Q: What surface of the target does this binder cover? The target is 2-amino-4-hydroxy-6-hydroxymethyldihydropteridine pyrophosphokinase from Bacteroidota, and its partner is a 69-residue minibinder.

Target: MKGIYLLLGTNLGERKENLKIASMKIEEQVGQILNYSSIYETAAWGKTDQPNFYNAVLEIEADISPEDLIKKCLLIEKEMGRKRIEKWAERLIDIDILYMDDWIVKTNDLRIPHPRIQDRAFTLIPMNELNKTFKHPIFLKTQHELLKSCSDNLKVKKIDKKKPEGDLRA

Starting binder: QRRPNGELMFRAPEGLMKIISEAEEMLKRGEVDLEDIREFEDFLLHPLKNSELADRVRARFREVIEAAQ

Predicted structure:
Amino acid sequence: MKGIYLLLGTNLGERKENLKIASMKIEEQVGQILNYSSIYETAAWGKTDQPNFYNAVLEIEADISPEDLIKKCLLIEKEMGRKRIEKWAERLIDIDILYMDDWIVKTNDLRIPHPRIQDRAFTLIPMNELNKTFKHPIFLKTQHELLKSCSDNLKVKKIDKKKPEGDLRA
Amino acid sequence: QRRPNGELMFRAPEGLMKIISEAEEMLKRGEVDLEDIREFEDFLLHPLKNSELADRVRARFREVIEAAQ
């Protein structure tokens, strides 16, 4: 299956290294990474004294069920996120499933497409870098159309793609 | 792995009205319950906001829920 998009997010520790480690684990445990977005920097939601987030989107090809995908994503987060046991919300890495091709999935623990994509510039901007013509399966709109209609004013800054600092493949 | 309570999992290319009809058939077969259907409605409506498609989705789910009560 092509058309799997994962959002990586991190605001703790060595942020670029966290994205690199998560990408390596995804390729080992989930499937082939077809494309990487640039790394984007955004302010932390709701808190002024937290470090800024680094976000990137991965395009994956895998033969995997939605249930197995979320299990593997959660396992990778757990493997990486043991820094502060008492603060579970402060993981080193967040891995969100954005899309699985044209699947629409609703279970107790899983929502595909991700329910917040249309409201978040830090998701839509890297999605537009990777595949601006990809259609949201519920909206039936392209990522380009979703970005144009997005009202999120949060500033999203592209990190320079100079070798090797801005490219997860480097 | 099979779940005793139903999962709502669909391919979207057939459109939302077809997906809602498939969910209704699952409800009739007891694979999902009304709470699952209401949560699925909320999930579909969240990205649609105030569109004409959202109005059609609301109306279709109202029919499904009323028929099951």

A: It covers the target strand around Ile104 and neighboring loops, including those bearing Pro115 and Ile138. Nothing here is assayed: every structure and every effect on binding is a model's prediction.

Q: Would Leu44→Phe strengthen the binder's grip?

A: No, the predicted grip is far weaker. Leu44, in the binder's second helix, rests against target Ile138, and with Phe no reliable binding arrangement emerges. The ring may be too bulky there.

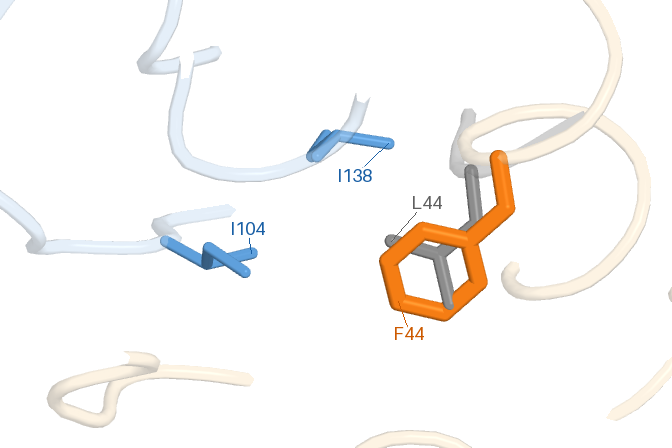
Leu44→Phe beside target Ile104 and Ile138, with the old side chain gray, the new one orange and target residues blue. Only one of the repeated predictions is pictured each time, with dashes for its possible hydrogen bonds; the discussion ignores those that don't recur across predictions.

Q: Is Phe10→Leu + Pro13→Ala better, worse or the same as the running best?

A: Far worse, by prediction. Binder Phe10 pairs its backbone with target Ile104, and Pro13 touches target Asp102. The variant cannot be placed with confidence; either replacement might unsettle the binder's strand and following loop.

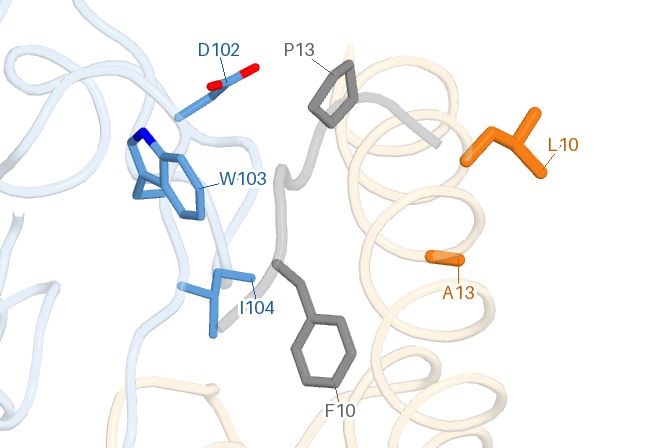
Phe10→Leu + Pro13→Ala overlaid on the earlier pose, near target Asp102, Trp103 and Ile104.

Q: With Leu48→Val, would the binder hold on more firmly?

A: No, about as firmly in the model, so Leu stays. It lies against target Ile138 and Phe139, which the shorter Val only grazes, suggesting that close packing here is dispensable.

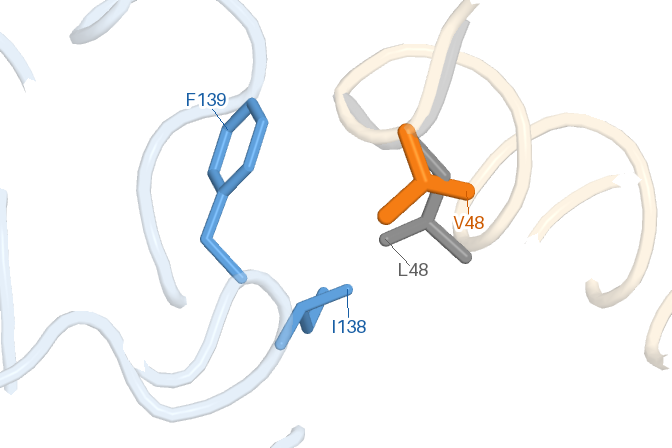
Leu48→Val beside target Ile138 and Phe139.

Q: Would Gln1→Arg + Lys49→Tyr strengthen binding?

A: No, predicted binding weakens, and the binder's placement becomes uncertain. Gln1 has no lasting target contact, whereas Lys49 forms a salt bridge with target Asp119. Losing that charge pair is a plausible cause, though not an isolated one.

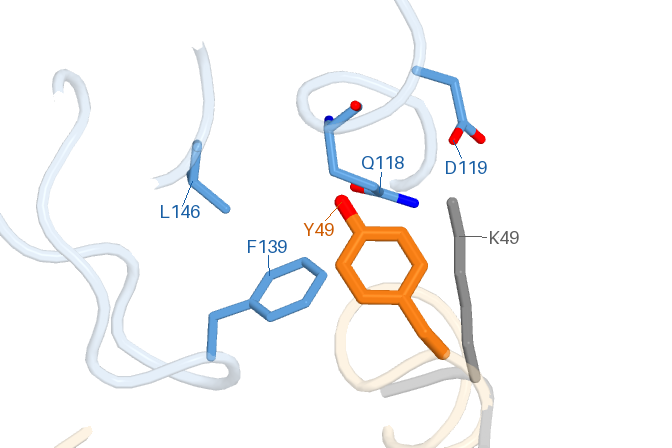
Lys49→Tyr overlaid on the earlier pose, near target Gln118, Asp119 and Phe139.

Q: How does His46→Ile compare with the running best?

A: It is predicted to be far better and becomes the running best. In the second helix, His46 touches target Pro115 and hydrogen-bonds to its backbone. Ile gives up the bond but keeps the packing, while binder Pro47 loses contact with target Phe139. A nonpolar side chain probably suits the proline ring better.

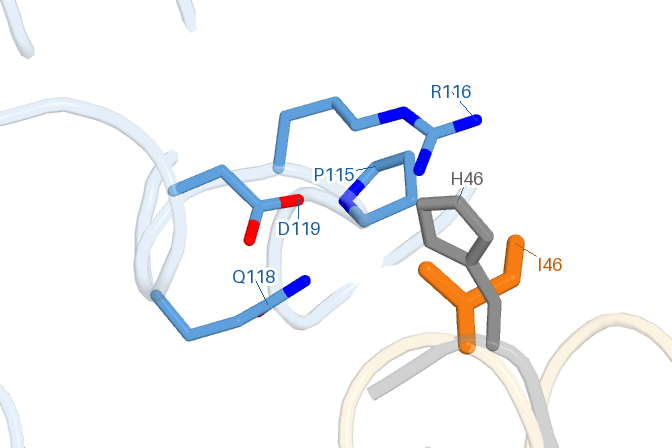
His46→Ile near target Pro115, Gln118 and Asp119.

Q: Would the hold be firmer with Ala12→Gly + Pro13→Ser?

A: No, the computed hold is far less firm. Gly12 keeps the backbone bond to target Asp102 but loses Ala's contact with target Ile104, and Ser13 loses proline's light touch on Asp102. The binder shifts, gaining some contacts but breaking its Glu39 salt bridge to target Lys106. The loop may become too flexible.

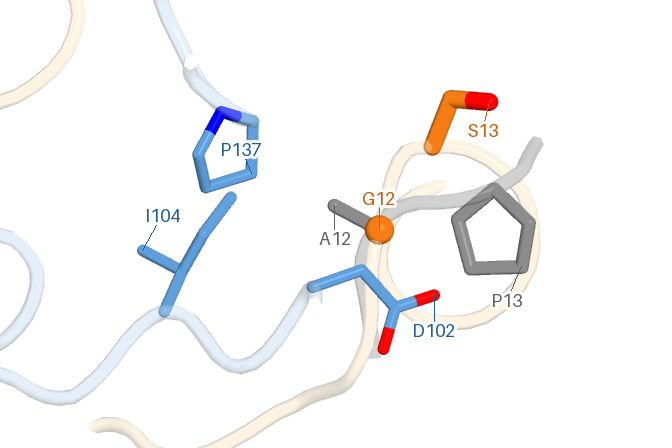
Ala12→Gly + Pro13→Ser near target Asp102, Ile104 and Pro137.

Q: Would Pro47→Ile tighten the grip?

A: No, it greatly weakens the modelled grip. Pro47 nestles against target His136 and Ile138, while the Ile variant finds no dependable position. Proline's compact ring may set both the local helix shape and the fit.

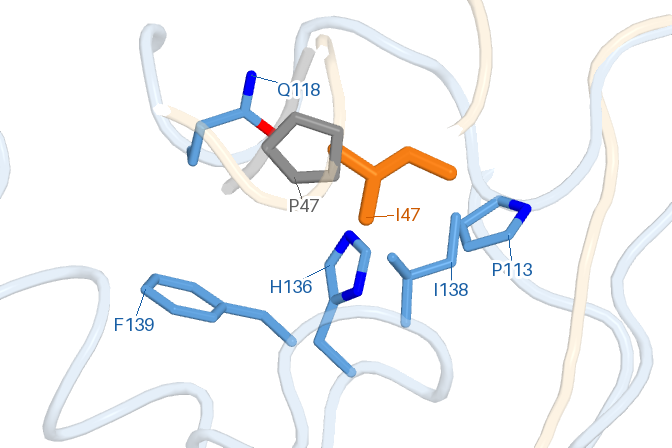
Pro47→Ile overlaid on the earlier pose, near target His136, Ile138 and Phe139.

Q: Is Glu7→Asp + Phe40→Leu better, worse or the same?

A: Far worse, the model predicts. Asp7, like Glu, touches target Thr107 and sits near the like-charged Glu67. Binder Phe40 covers target Ile104 and Lys106, whereas Leu only brushes Lys106, so lost packing seems the likelier cause.

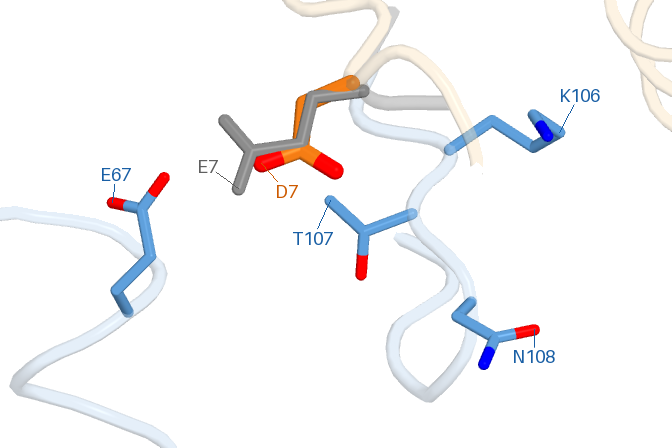
Glu7→Asp near target Glu67, Thr107 and Asn108.

Q: With Asn5→Asp + Met9→Leu, would the binder hold more firmly?

A: No, less firmly, by prediction. Asp5 skims target Thr107 as well as Asn108, and Leu9 keeps methionine's contacts with target Pro66, Trp103 and Val105. Binder Glu7 is no longer close to target Glu67. These contacts do not explain the decline.

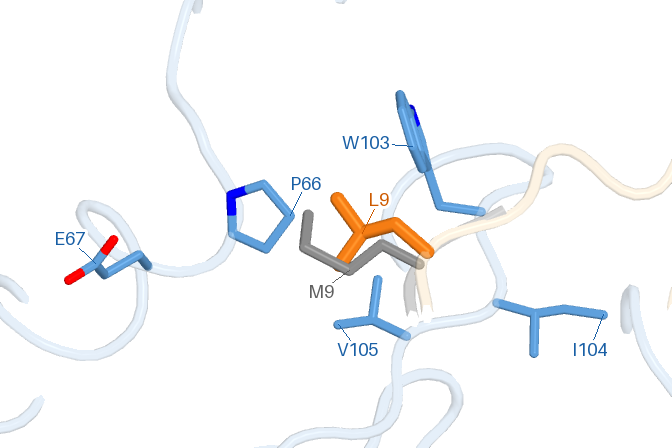
Met9→Leu near target Pro66, Trp103 and Val105.

Q: Would Gly6→Ala strengthen the grip?

A: Yes, it strengthens predicted binding and joins Ile46 in the running best. Gly6 only grazes target Lys106 and Thr107, and Ala adds a faint touch on Asn108. With so little new contact, the benefit may come from stiffening the binder's loop.

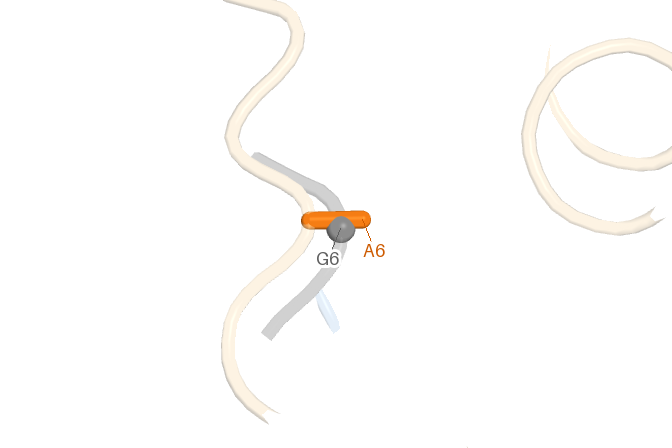
Gly6→Ala, with no target residue near enough to draw.

Q: Where does Arg11→Trp + Pro13→Asp stand against the running best?

A: It is computed to be far worse, with no trustworthy placement. Arg11 forms salt bridges with target Asp101 and Asp102 and leans on Trp103. Trp removes the positive charge, while Asp13 adds a negative one where proline skims Asp102. Both plausibly suit this acidic patch poorly.

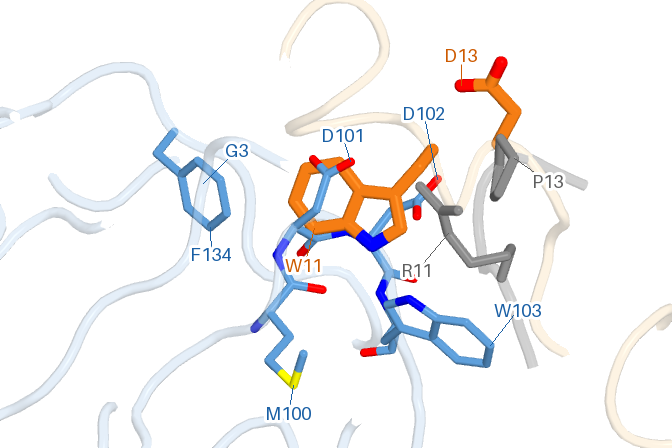
Arg11→Trp + Pro13→Asp overlaid on the earlier pose, near target Asp101, Asp102 and Trp103.

Q: Would Ala12→Gly + Ile46→Pro give a firmer hold?

A: No, a far looser one is expected. Position 12 loses its backbone bond to target Asp102 and its packing against Ile104, and binder Arg11 stops leaning on Asp102. Pro46 leaves target Pro115 and scarcely reaches Gln118. A slacker loop, a distorted helix or both could be responsible.

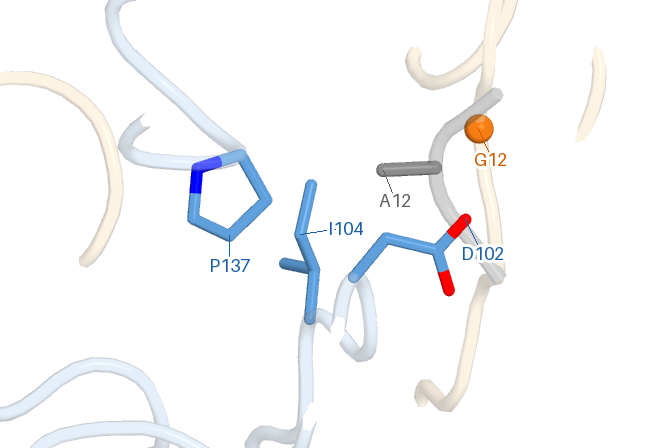
Ala12→Gly near target Asp102, Ile104 and Pro137.

Q: Would Leu53→Phe strengthen binding?

A: No, predicted binding is far weaker. Either side chain, in the third helix, only brushes target Ile138, but binder Ser51 loses contact with target Phe139. The larger ring may disturb the binder's own packing.

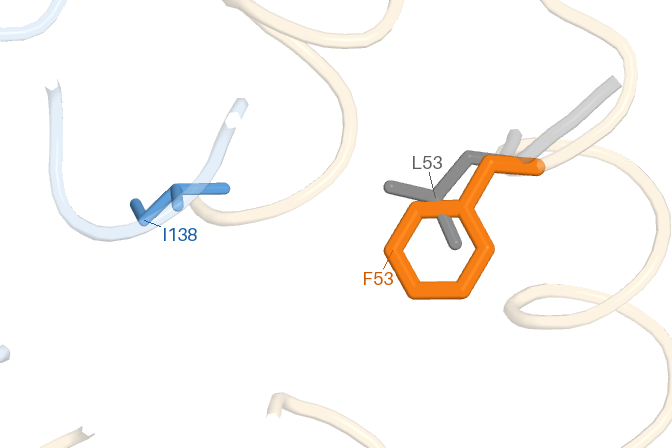
Leu53→Phe near target Ile138.

Q: Is Met9→Glu + Glu52→Gly better, worse or the same?

A: Far worse in the model. Glu9 still meets target Trp103 and Val105 but loses Pro66 and Glu67. Position 52 has no steady target contact either way, yet binder Leu48 and Ser51 leave target Phe139 as Pro47 reaches it. Charge on a nonpolar patch could hurt, as could glycine in the third helix.

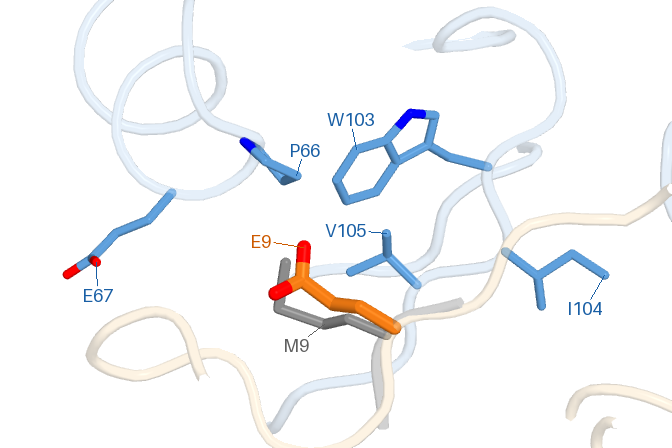
Met9→Glu near target Pro66, Glu67, Trp103 and Val105.

Q: With Leu8→Phe + Met9→Ile, would the binder hold more firmly?

A: Yes, more firmly by prediction, and both enter the running best. Phe8 keeps the backbone bond to target Lys106 and now also lies against that residue. Ile9 retains target Trp103 and Val105 but loses Pro66 and Glu67. Binder Asn5 gains a hydrogen bond to target Asn108, and binder Phe43 reaches Val105, though binder Phe40 leaves Ile104. Aromatic packing and isoleucine's preference for strands may both help; their effects are not separated.

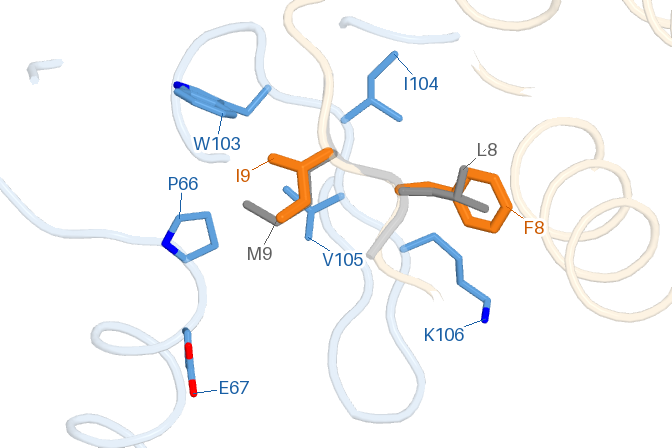
Leu8→Phe + Met9→Ile near target Trp103, Val105 and Lys106.

Q: Would Phe43→Asp + Pro47→Leu strengthen the grip?

A: No, the modelled grip is far weaker. Phe43 spans target Val105, Lys106, Arg111 and Ile138, while Asp holds none of them. The binder shifts, and its position 47 moves from target His136 and Ile138 to Ile104 and Lys106. The helix appears to lose its nonpolar seat.

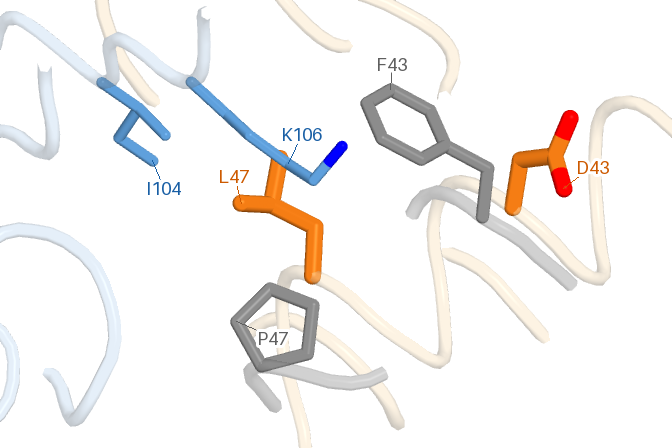
Phe43→Asp + Pro47→Leu near target Ile104 and Lys106, with the old binder overlaid on the new pose.

Q: Which design is best overall?

A: The one carrying Gly6→Ala + Leu8→Phe + Met9→Ile + His46→Ile. It is predicted to bind far better than the start, with a confidently modelled interface.

Final binder: QRRPNAEFIFRAPEGLMKIISEAEEMLKRGEVDLEDIREFEDFLLIPLKNSELADRVRARFREVIEAAQ

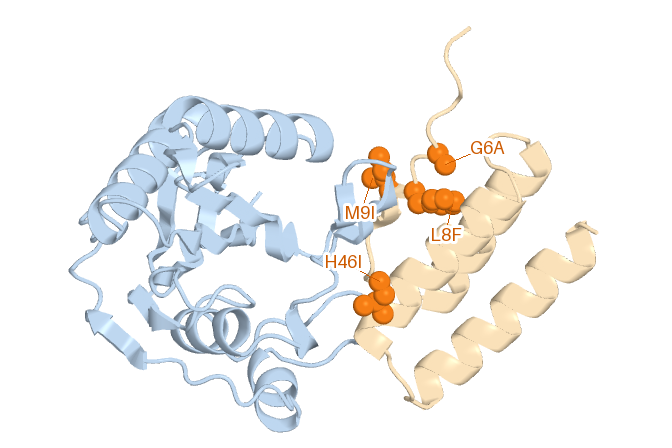
The final complex, with the target pale blue, the binder pale orange and side chains that differ from the start as orange spheres.

Q: What does this target want from a binder?

A: The predictions favor a strand and loop whose backbone at positions 8, 10 and 12 pairs with target Lys106, Ile104 and Asp102. Along it, they favor Phe8 together with Ile9, Arg11 facing the acidic patch, and Ala6 in the preceding loop.

In the binder's second helix, they favor a nonpolar face: Ile46 against target Pro115, aromatic rings at 40 and 43 against target Lys106, and Leu44 and compact Pro47 against target Ile138. Position 48 tolerates the smaller Val. Binder Glu39 and Lys49 supply flanking salt bridges.

They disfavor Phe at 44 or 53 and Ile at 47. Less certainly, because those replacements come in pairs, they also disfavor Gly at 12, replacing Pro13, acidic residues at 9 or 43, and removing the positive charge at 11 or 49.